Fitting a nanobody to a ribosomal subunit interface protein

The target, a ribosomal subunit interface protein from a Candidatus Parcubacteria bacterium, posed a problem of mixed chemistry. The site spanned strands, a loop and a helix, with greasy side chains lying among lysines and glutamates. A binder had to cover nonpolar surface without stranding charged groups away from water.

Target sequence: MKIKFEKKYLNINPEQFMQREAGYAHIHSHHTNKYSFVRRMTRDHYPRFHVYVKSNDEMIEIDLHLDQKQTSYEGNHAHNAEYEGEQVEQEVARLKGLLNEIYKRQK

Starting nanobody sequence: QVQLVESGGGLVQVGGSLRLSCVVSGSISNFYWMGWYRQAPGKRREMVADITGDSTTNYAGSVKGRFTISRDNAKKTSYLQMNNVKPEDTGVYYCRLIGNLVYWGQGTQVTVSS

Here is the predicted structure of the unmutated complex.
Amino acid sequence: MKIKFEKKYLNINPEQFMQREAGYAHIHSHHTNKYSFVRRMTRDHYPRFHVYVKSNDEMIEIDLHLDQKQTSYEGNHAHNAEYEGEQVEQEVARLKGLLNEIYKRQK
Amino acid sequence: QVQLVESGGGLVQVGGSLRLSCVVSGSISNFYWMGWYRQAPGKRREMVADITGDSTTNYAGSVKGRFTISRDNAKKTSYLQMNNVKPEDTGVYYCRLIGNLVYWGQGTQVTVSS
């Protein structure tokens, strides 16, 4: 599930937002050579929220899914990932709420 | 105290158009996110579209190019323009607002008939 907004109207550092405001840990996959962010739902390693961030000069996109369990292969995320559903929607709402508070402060 | 009231639902023919409205009442302001969700019988509620206070839009793939979300911040109102509707667009449409809390409307029924 995706959260999109313009930097002109909501100027944040998305990496700092995910870590400092949203409580995500920064991780790197050596297999895919990609950086992402995770937040556990419980004390267990799974299930966890998993976020990729894209940004350019104008836009920020936060792309969130839920990892139900560790896959047999790192590249096989689609079989164990949940991109829709109540838990994903609730976390998206939480992130949007945090962004809304930042938006209010910038005005 | 905060209430979201959807309107504009009803029966529409395949390929037709319908415009939904959501009016926010009560003592809330400075909310950045408004959205529309839908639920067909026996299915999960799914995101249809959302819009920021600066009019940045995001659409579900199934409605992209056919539906347009907009908002009027002065009227605290969101609109969903539904064009070229399909049978799979049938369902209850809910307005959602994110402020200090998450608020939902009661829903409005959209039925697409042949």

Every structure and every effect on binding described here was computed, not measured. Residues are numbered sequentially along each chain, not by an antibody scheme, and belong to the nanobody unless marked as the target's. Each mutant was made from, and compared with, the best design so far, called the incumbent.

At the start, Trp33 in the first binding loop, CDR1, lay against target Ile3, Phe5, Lys96 and Leu99. Asp50 in CDR2 formed a salt bridge with target Lys96, and Ile98 in CDR3 rested on target Ala93 and Lys96.

The N100F mutant's predicted affinity was lower than that of the starting design. Asn100 in CDR3 had only grazed target Glu101 and Lys104, and the mutant could not be placed reliably. A bulky ring may have been a poor match for this charged edge.

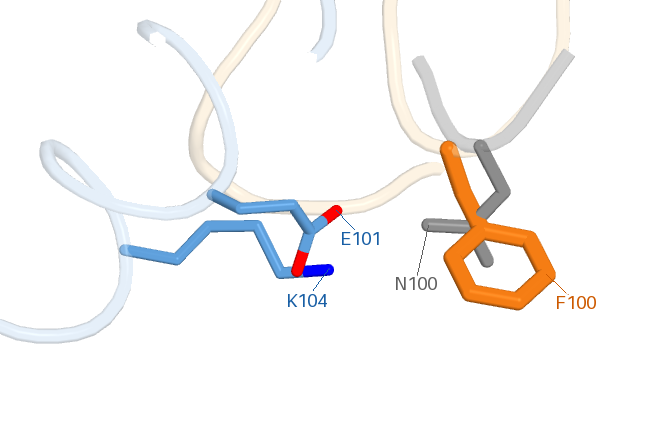
N100F laid onto the earlier pose near target Glu101 and Lys104, with the old side chain gray, the new one orange and target residues blue. The close-ups each come from a single predicted structure, whose polar contacts are dashed; only those that persist from model to model count as bonds in the text.

For T52V, the predicted binding outlook was positive, and it became the incumbent. Thr52 in CDR2 had scarcely reached target Lys4 and Phe5, whereas valine packed against Phe5. Replacing a hydroxyl with a methyl probably suited that ring. CDR1 also rearranged: Phe31 gained target Tyr9, Leu10 and Asn100, while Tyr32 lost its hold on the helix.

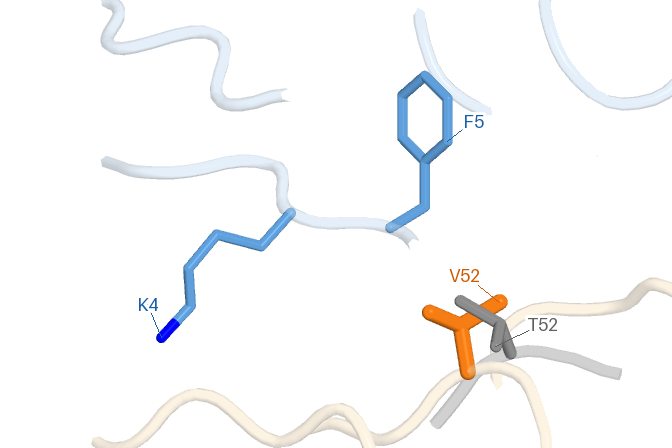
T52V beside target Lys4 and Phe5.

Modelled affinity following I98V+N100A turned out about the same, so the incumbent stayed. The shorter Val98 kept target Lys96 but lost Ala93. Ala100 made a backbone hydrogen bond to target Asn100 as Gly99 lost one, so gains and losses may have cancelled.

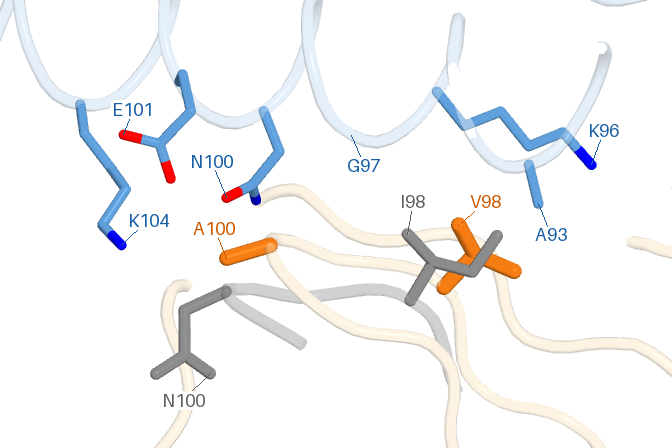
I98V+N100A near target Ala93, Lys96 and Asn100.

S29M+F31I appeared, in the prediction, to bind far more weakly than the incumbent. Ser29 had been marginal, but Phe31 had nestled among target Tyr9, Leo10's neighbouring side chain, Asn100 and Tyr103. No dependable pose emerged. Losing the ring was a plausible cause, although the methionine could not be excluded.

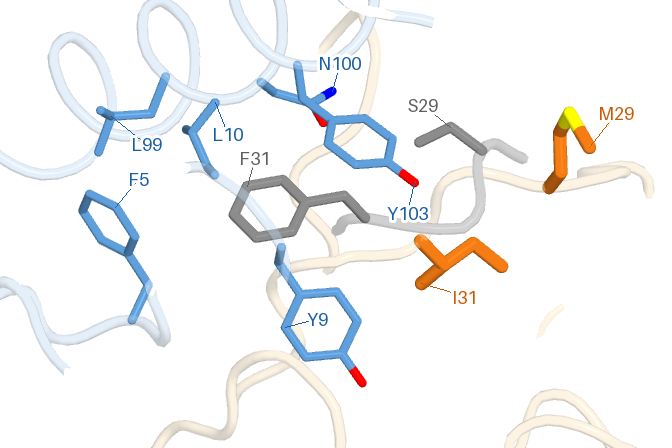
S29M+F31I laid onto the earlier pose near target Tyr9, Leu10 and Tyr103.

The computed outlook for G53V+G99N was neutral, and neither swap was kept. Val53 in CDR2 reached target Tyr9, but Asn99 in CDR3 gave up the glycine's backbone hydrogen bond to target Asn100. Extra packing brought no net benefit.

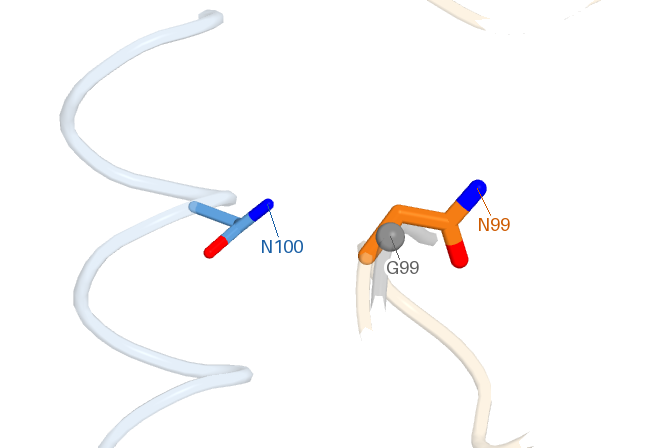
G99N beside target Asn100.

Predicted affinity after D54E+N100A came out higher, and both swaps were carried forward. Glu54 in CDR2 lost the aspartate's salt bridge to target Lys8, while Ala100 and Phe31 gained backbone hydrogen bonds to target Asn100. A small residue at 100 may have let the loops settle, but the same alanine had appeared in a neutral mutant, so neither swap could take the credit.

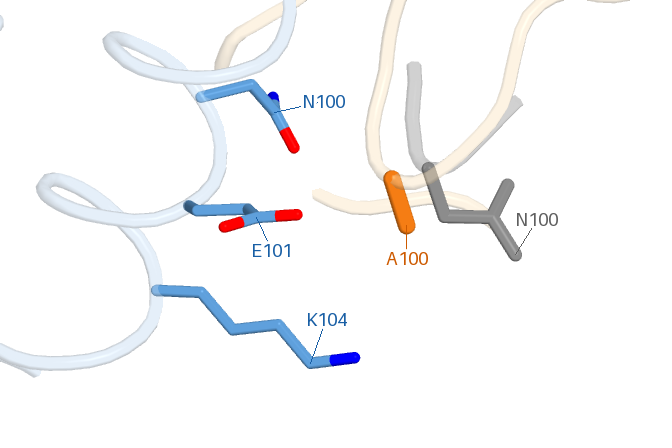
N100A near target Asn100, Glu101 and Lys104.

N30I+F31Y+Y32D+G53I had a far lower modelled affinity than the incumbent. Ile30 made no lasting contact, Asp32 hydrogen-bonded to target Asn100 and Ile53 reached target Tyr9. However, Tyr31 lost the phenylalanine's packing on target Phe5, Tyr9, Leu10 and Leu99, and Trp33 and Val52 also left Phe5. The polar gain apparently could not repay this loss of nonpolar contact.

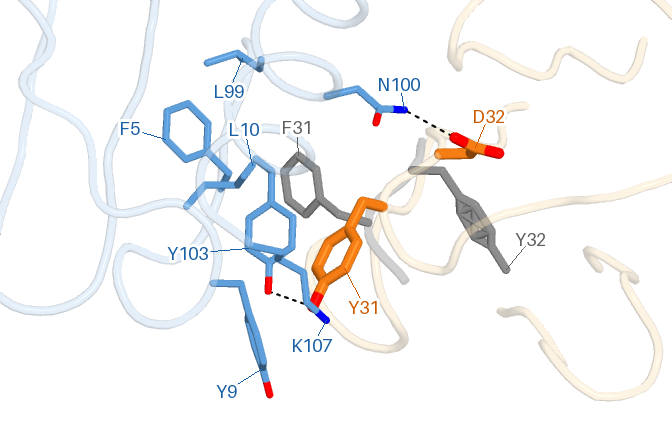
F31Y+Y32D near target Phe5, Leu10, Leu99 and Asn100.

For M34I+L101G, the binding forecast was favorable, and the pair joined the incumbent. Neither position, one in CDR1 and the other in CDR3, touched the target steadily before or after. The contacts did not explain the gain, though an effect on loop shape was possible.

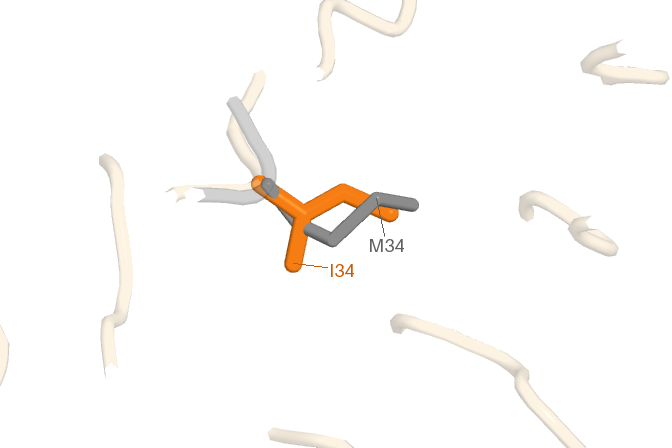
M34I, with no target residue close enough to be drawn.

Computed affinity following D50Y+T57S turned out far lower. Tyr50 could not replace the salt bridge to target Lys96 and hardly met that residue. Ser57 lost the threonine's backbone hydrogen bond to target Lys4, and neighbouring Asn58 lost its bond to the backbone of target Lys2. Both the charge pair and the grip on the strand probably mattered.

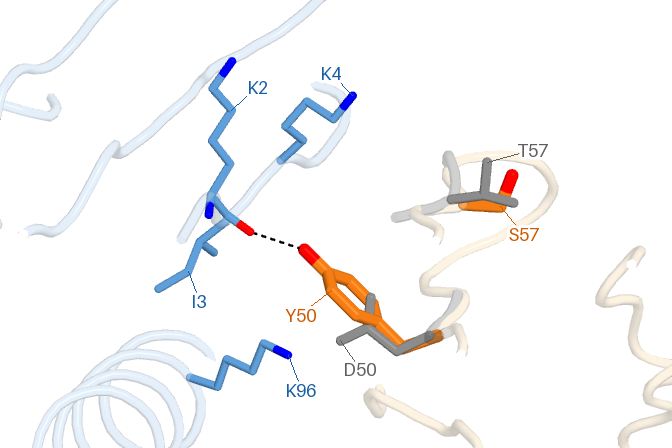
D50Y+T57S near target Lys2, Lys4 and Lys96.

F31I+G99L was predicted to bind far less well than the incumbent, and had no reliable pose. Phe31 had occupied a largely nonpolar patch around target Phe5, Leu10 and Leu99, while Gly99 had skimmed target Gly97 and Asn100. Isoleucine may have fitted badly, or leucine may have crowded the helix.

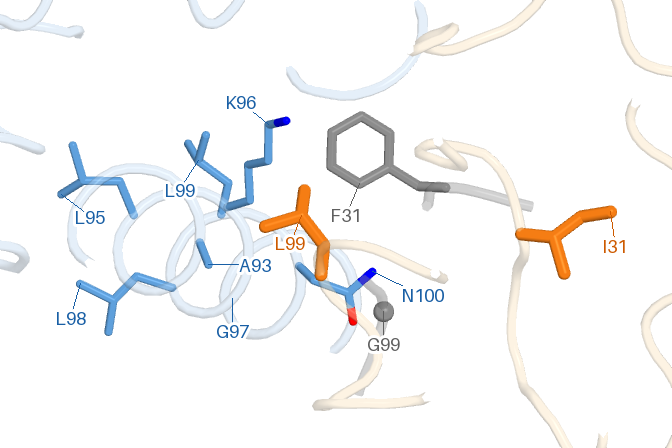
F31I+G99L laid onto the earlier pose near target Gly97, Leu99 and Asn100.

With F31Y alone, the predicted outlook was negative. Tyrosine kept target Tyr9, Leu10 and Tyr103 and made a backbone hydrogen bond to target Asn100, but lost Phe5 and Leu99. The added hydroxyl was presumably unwelcome in so greasy a place.

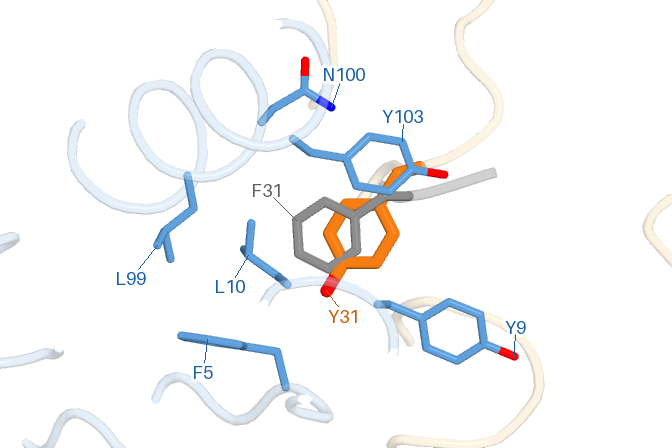
F31Y among target Phe5, Tyr9, Leu10, Leu99 and Tyr103.

Modelled affinity after F31L+Y32D+I34L+I98D proved higher, making this mutant the incumbent. Leu31 retained the ring's packing partners except target Tyr9, Asp32 stayed peripheral and Leu34 remained out of contact. Asp98 traded packing on target Ala93 for a salt bridge with Lys96, and Arg96 no longer sat close to that like charge. Trp33 left target Leu99 but hydrogen-bonded to the backbone of Lys4. Better charge matching may have helped, although no swap was isolated.

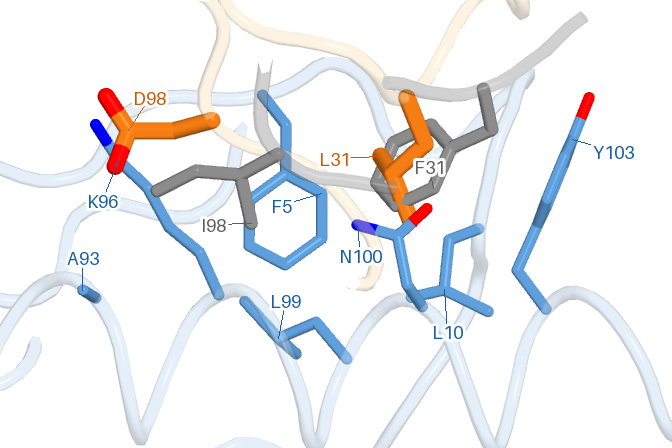
F31L+I98D near target Phe5, Leu10, Lys96 and Leu99.

The W33D mutant's expected affinity was far below the incumbent's. Tryptophan had spanned strand and helix, packing on target Ile3, Phe5 and Lys96 while bonding to the backbone of Lys4. With a small, charged aspartate there, no trustworthy pose was found, suggesting that the large ring was an anchor.

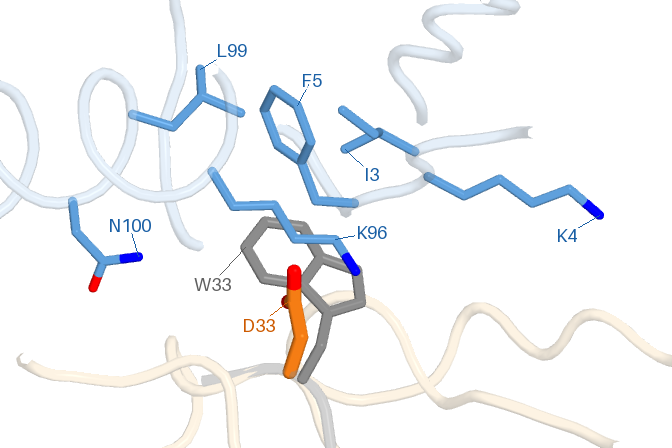
W33D laid onto the earlier pose near target Ile3, Lys4, Phe5 and Lys96.

The computed outlook for E54G was neutral, and glutamate stayed. It had only brushed target Lys8 and Tyr9, and glycine still brushed Tyr9. This side chain seemed to contribute little.

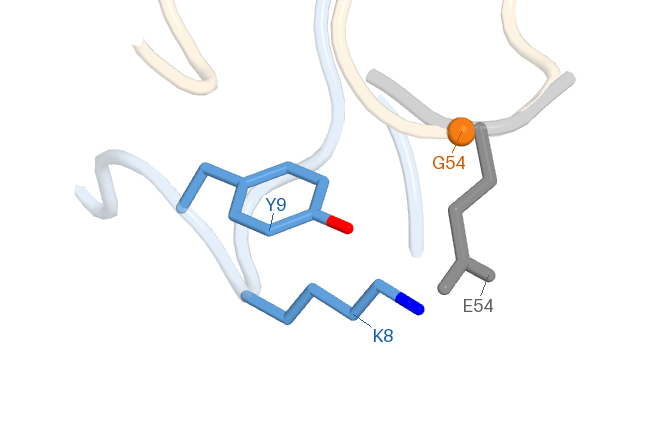
E54G near target Lys8 and Tyr9.

Predicted affinity following D98T was essentially unchanged, so aspartate remained. Threonine lost the salt bridge to target Lys96 but recovered Ala93, while Arg96 and framework Tyr37 made polar bonds to target Glu89. The bridge from position 98 thus looked replaceable, which cautioned against crediting it with the earlier gain.

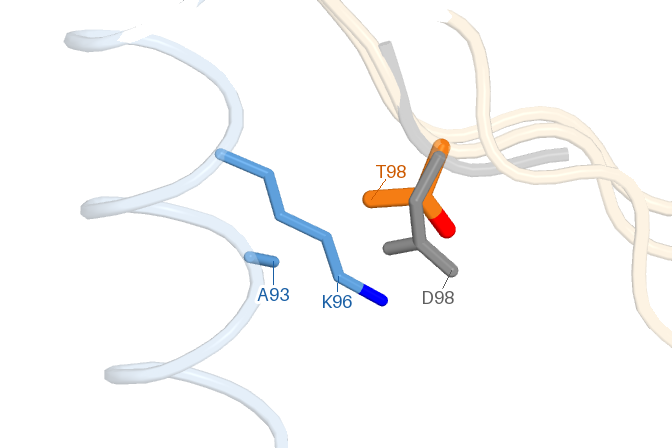
D98T beside target Ala93 and Lys96.

L31Y+T56V seemed, as modelled, to bind more weakly than the incumbent. Tyr31 gained target Tyr9 and a hydrogen bond to the backbone of Glu6, but once more lost Leu99. Val56 in CDR2 added target Glu6 to its contacts with Lys4 and Met59, while Trp33 lost its bond to the strand. The result fitted a dislike of tyrosine at 31, though valine may have shared the cost.

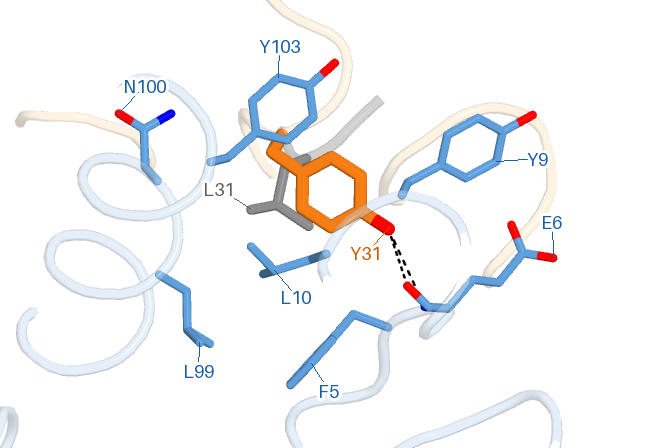
L31Y among target Phe5, Glu6, Tyr9, Leu10 and Leu99.

For L31I+E54D+G99N+V102P, the predicted outlook was strongly negative. Yet Ile31 kept leucine's partners, Asp54 bonded to target Lys8 and Tyr9, Asn99 packed on target Asn100, and Pro102 on target Ala93. These contacts did not explain the loss. Every mutant with isoleucine at 31 had fared very badly, hinting at strain from its branch near the backbone, but it was never tested alone.

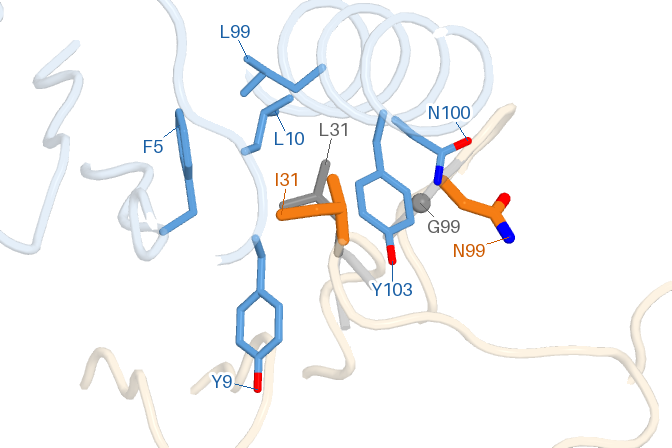
L31I+G99N near target Phe5, Leu10, Leu99 and Asn100.

Computed affinity after D32E+D98E remained about level, and the incumbent stood. Glu32 still only grazed target Asn100, and Glu98 preserved the packing and salt bridge with target Lys96. The flexible lysine could presumably accommodate either length of acid.

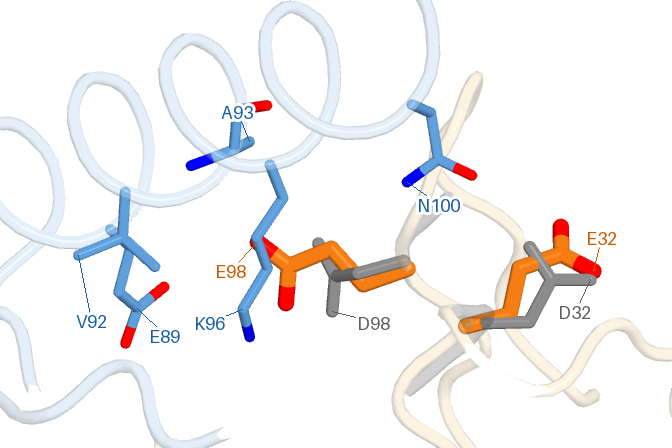
D32E+D98E near target Lys96 and Asn100.

The best design overall was therefore the F31L+Y32D+I34L+I98D mutant, which also carried T52V, D54E, N100A and L101G. It had a confidently modelled interface and was predicted to bind far better than the starting nanobody.

Final sequence: QVQLVESGGGLVQVGGSLRLSCVVSGSISNLDWLGWYRQAPGKRREMVADIVGESTTNYAGSVKGRFTISRDNAKKTSYLQMNNVKPEDTGVYYCRLDGAGVYWGQGTQVTVSS

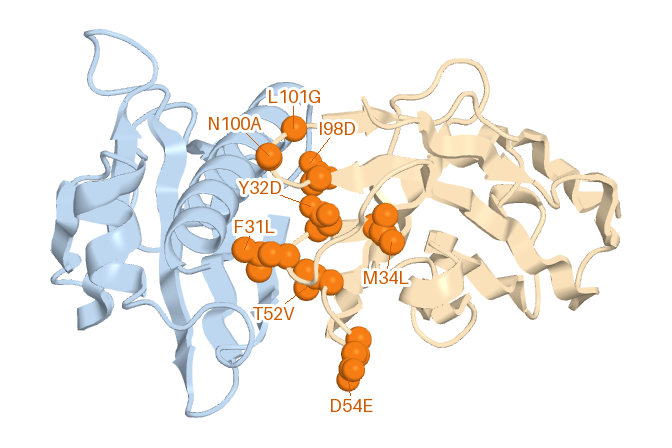
The final complex, with the target pale blue, the nanobody pale orange and side chains that differ from the start as orange spheres.

The predictions favored a binder that covered the nonpolar surface around target Phe5. That meant tryptophan at 33, valine at 52, and leucine or phenylalanine at 31 reaching target Leu10 and Leu99. They also favored keeping Asp50 paired with target Lys96 and Thr57 beside the strand, although these were only changed together. Position 98 accepted an acid or threonine, and the side chain at 54 mattered little. The choices to avoid were aspartate at 33, tyrosine and probably isoleucine at 31, phenylalanine at 100 and, less certainly, a bulky residue at 99. Additional contacts at the rim were, by themselves, no assurance of stronger predicted binding.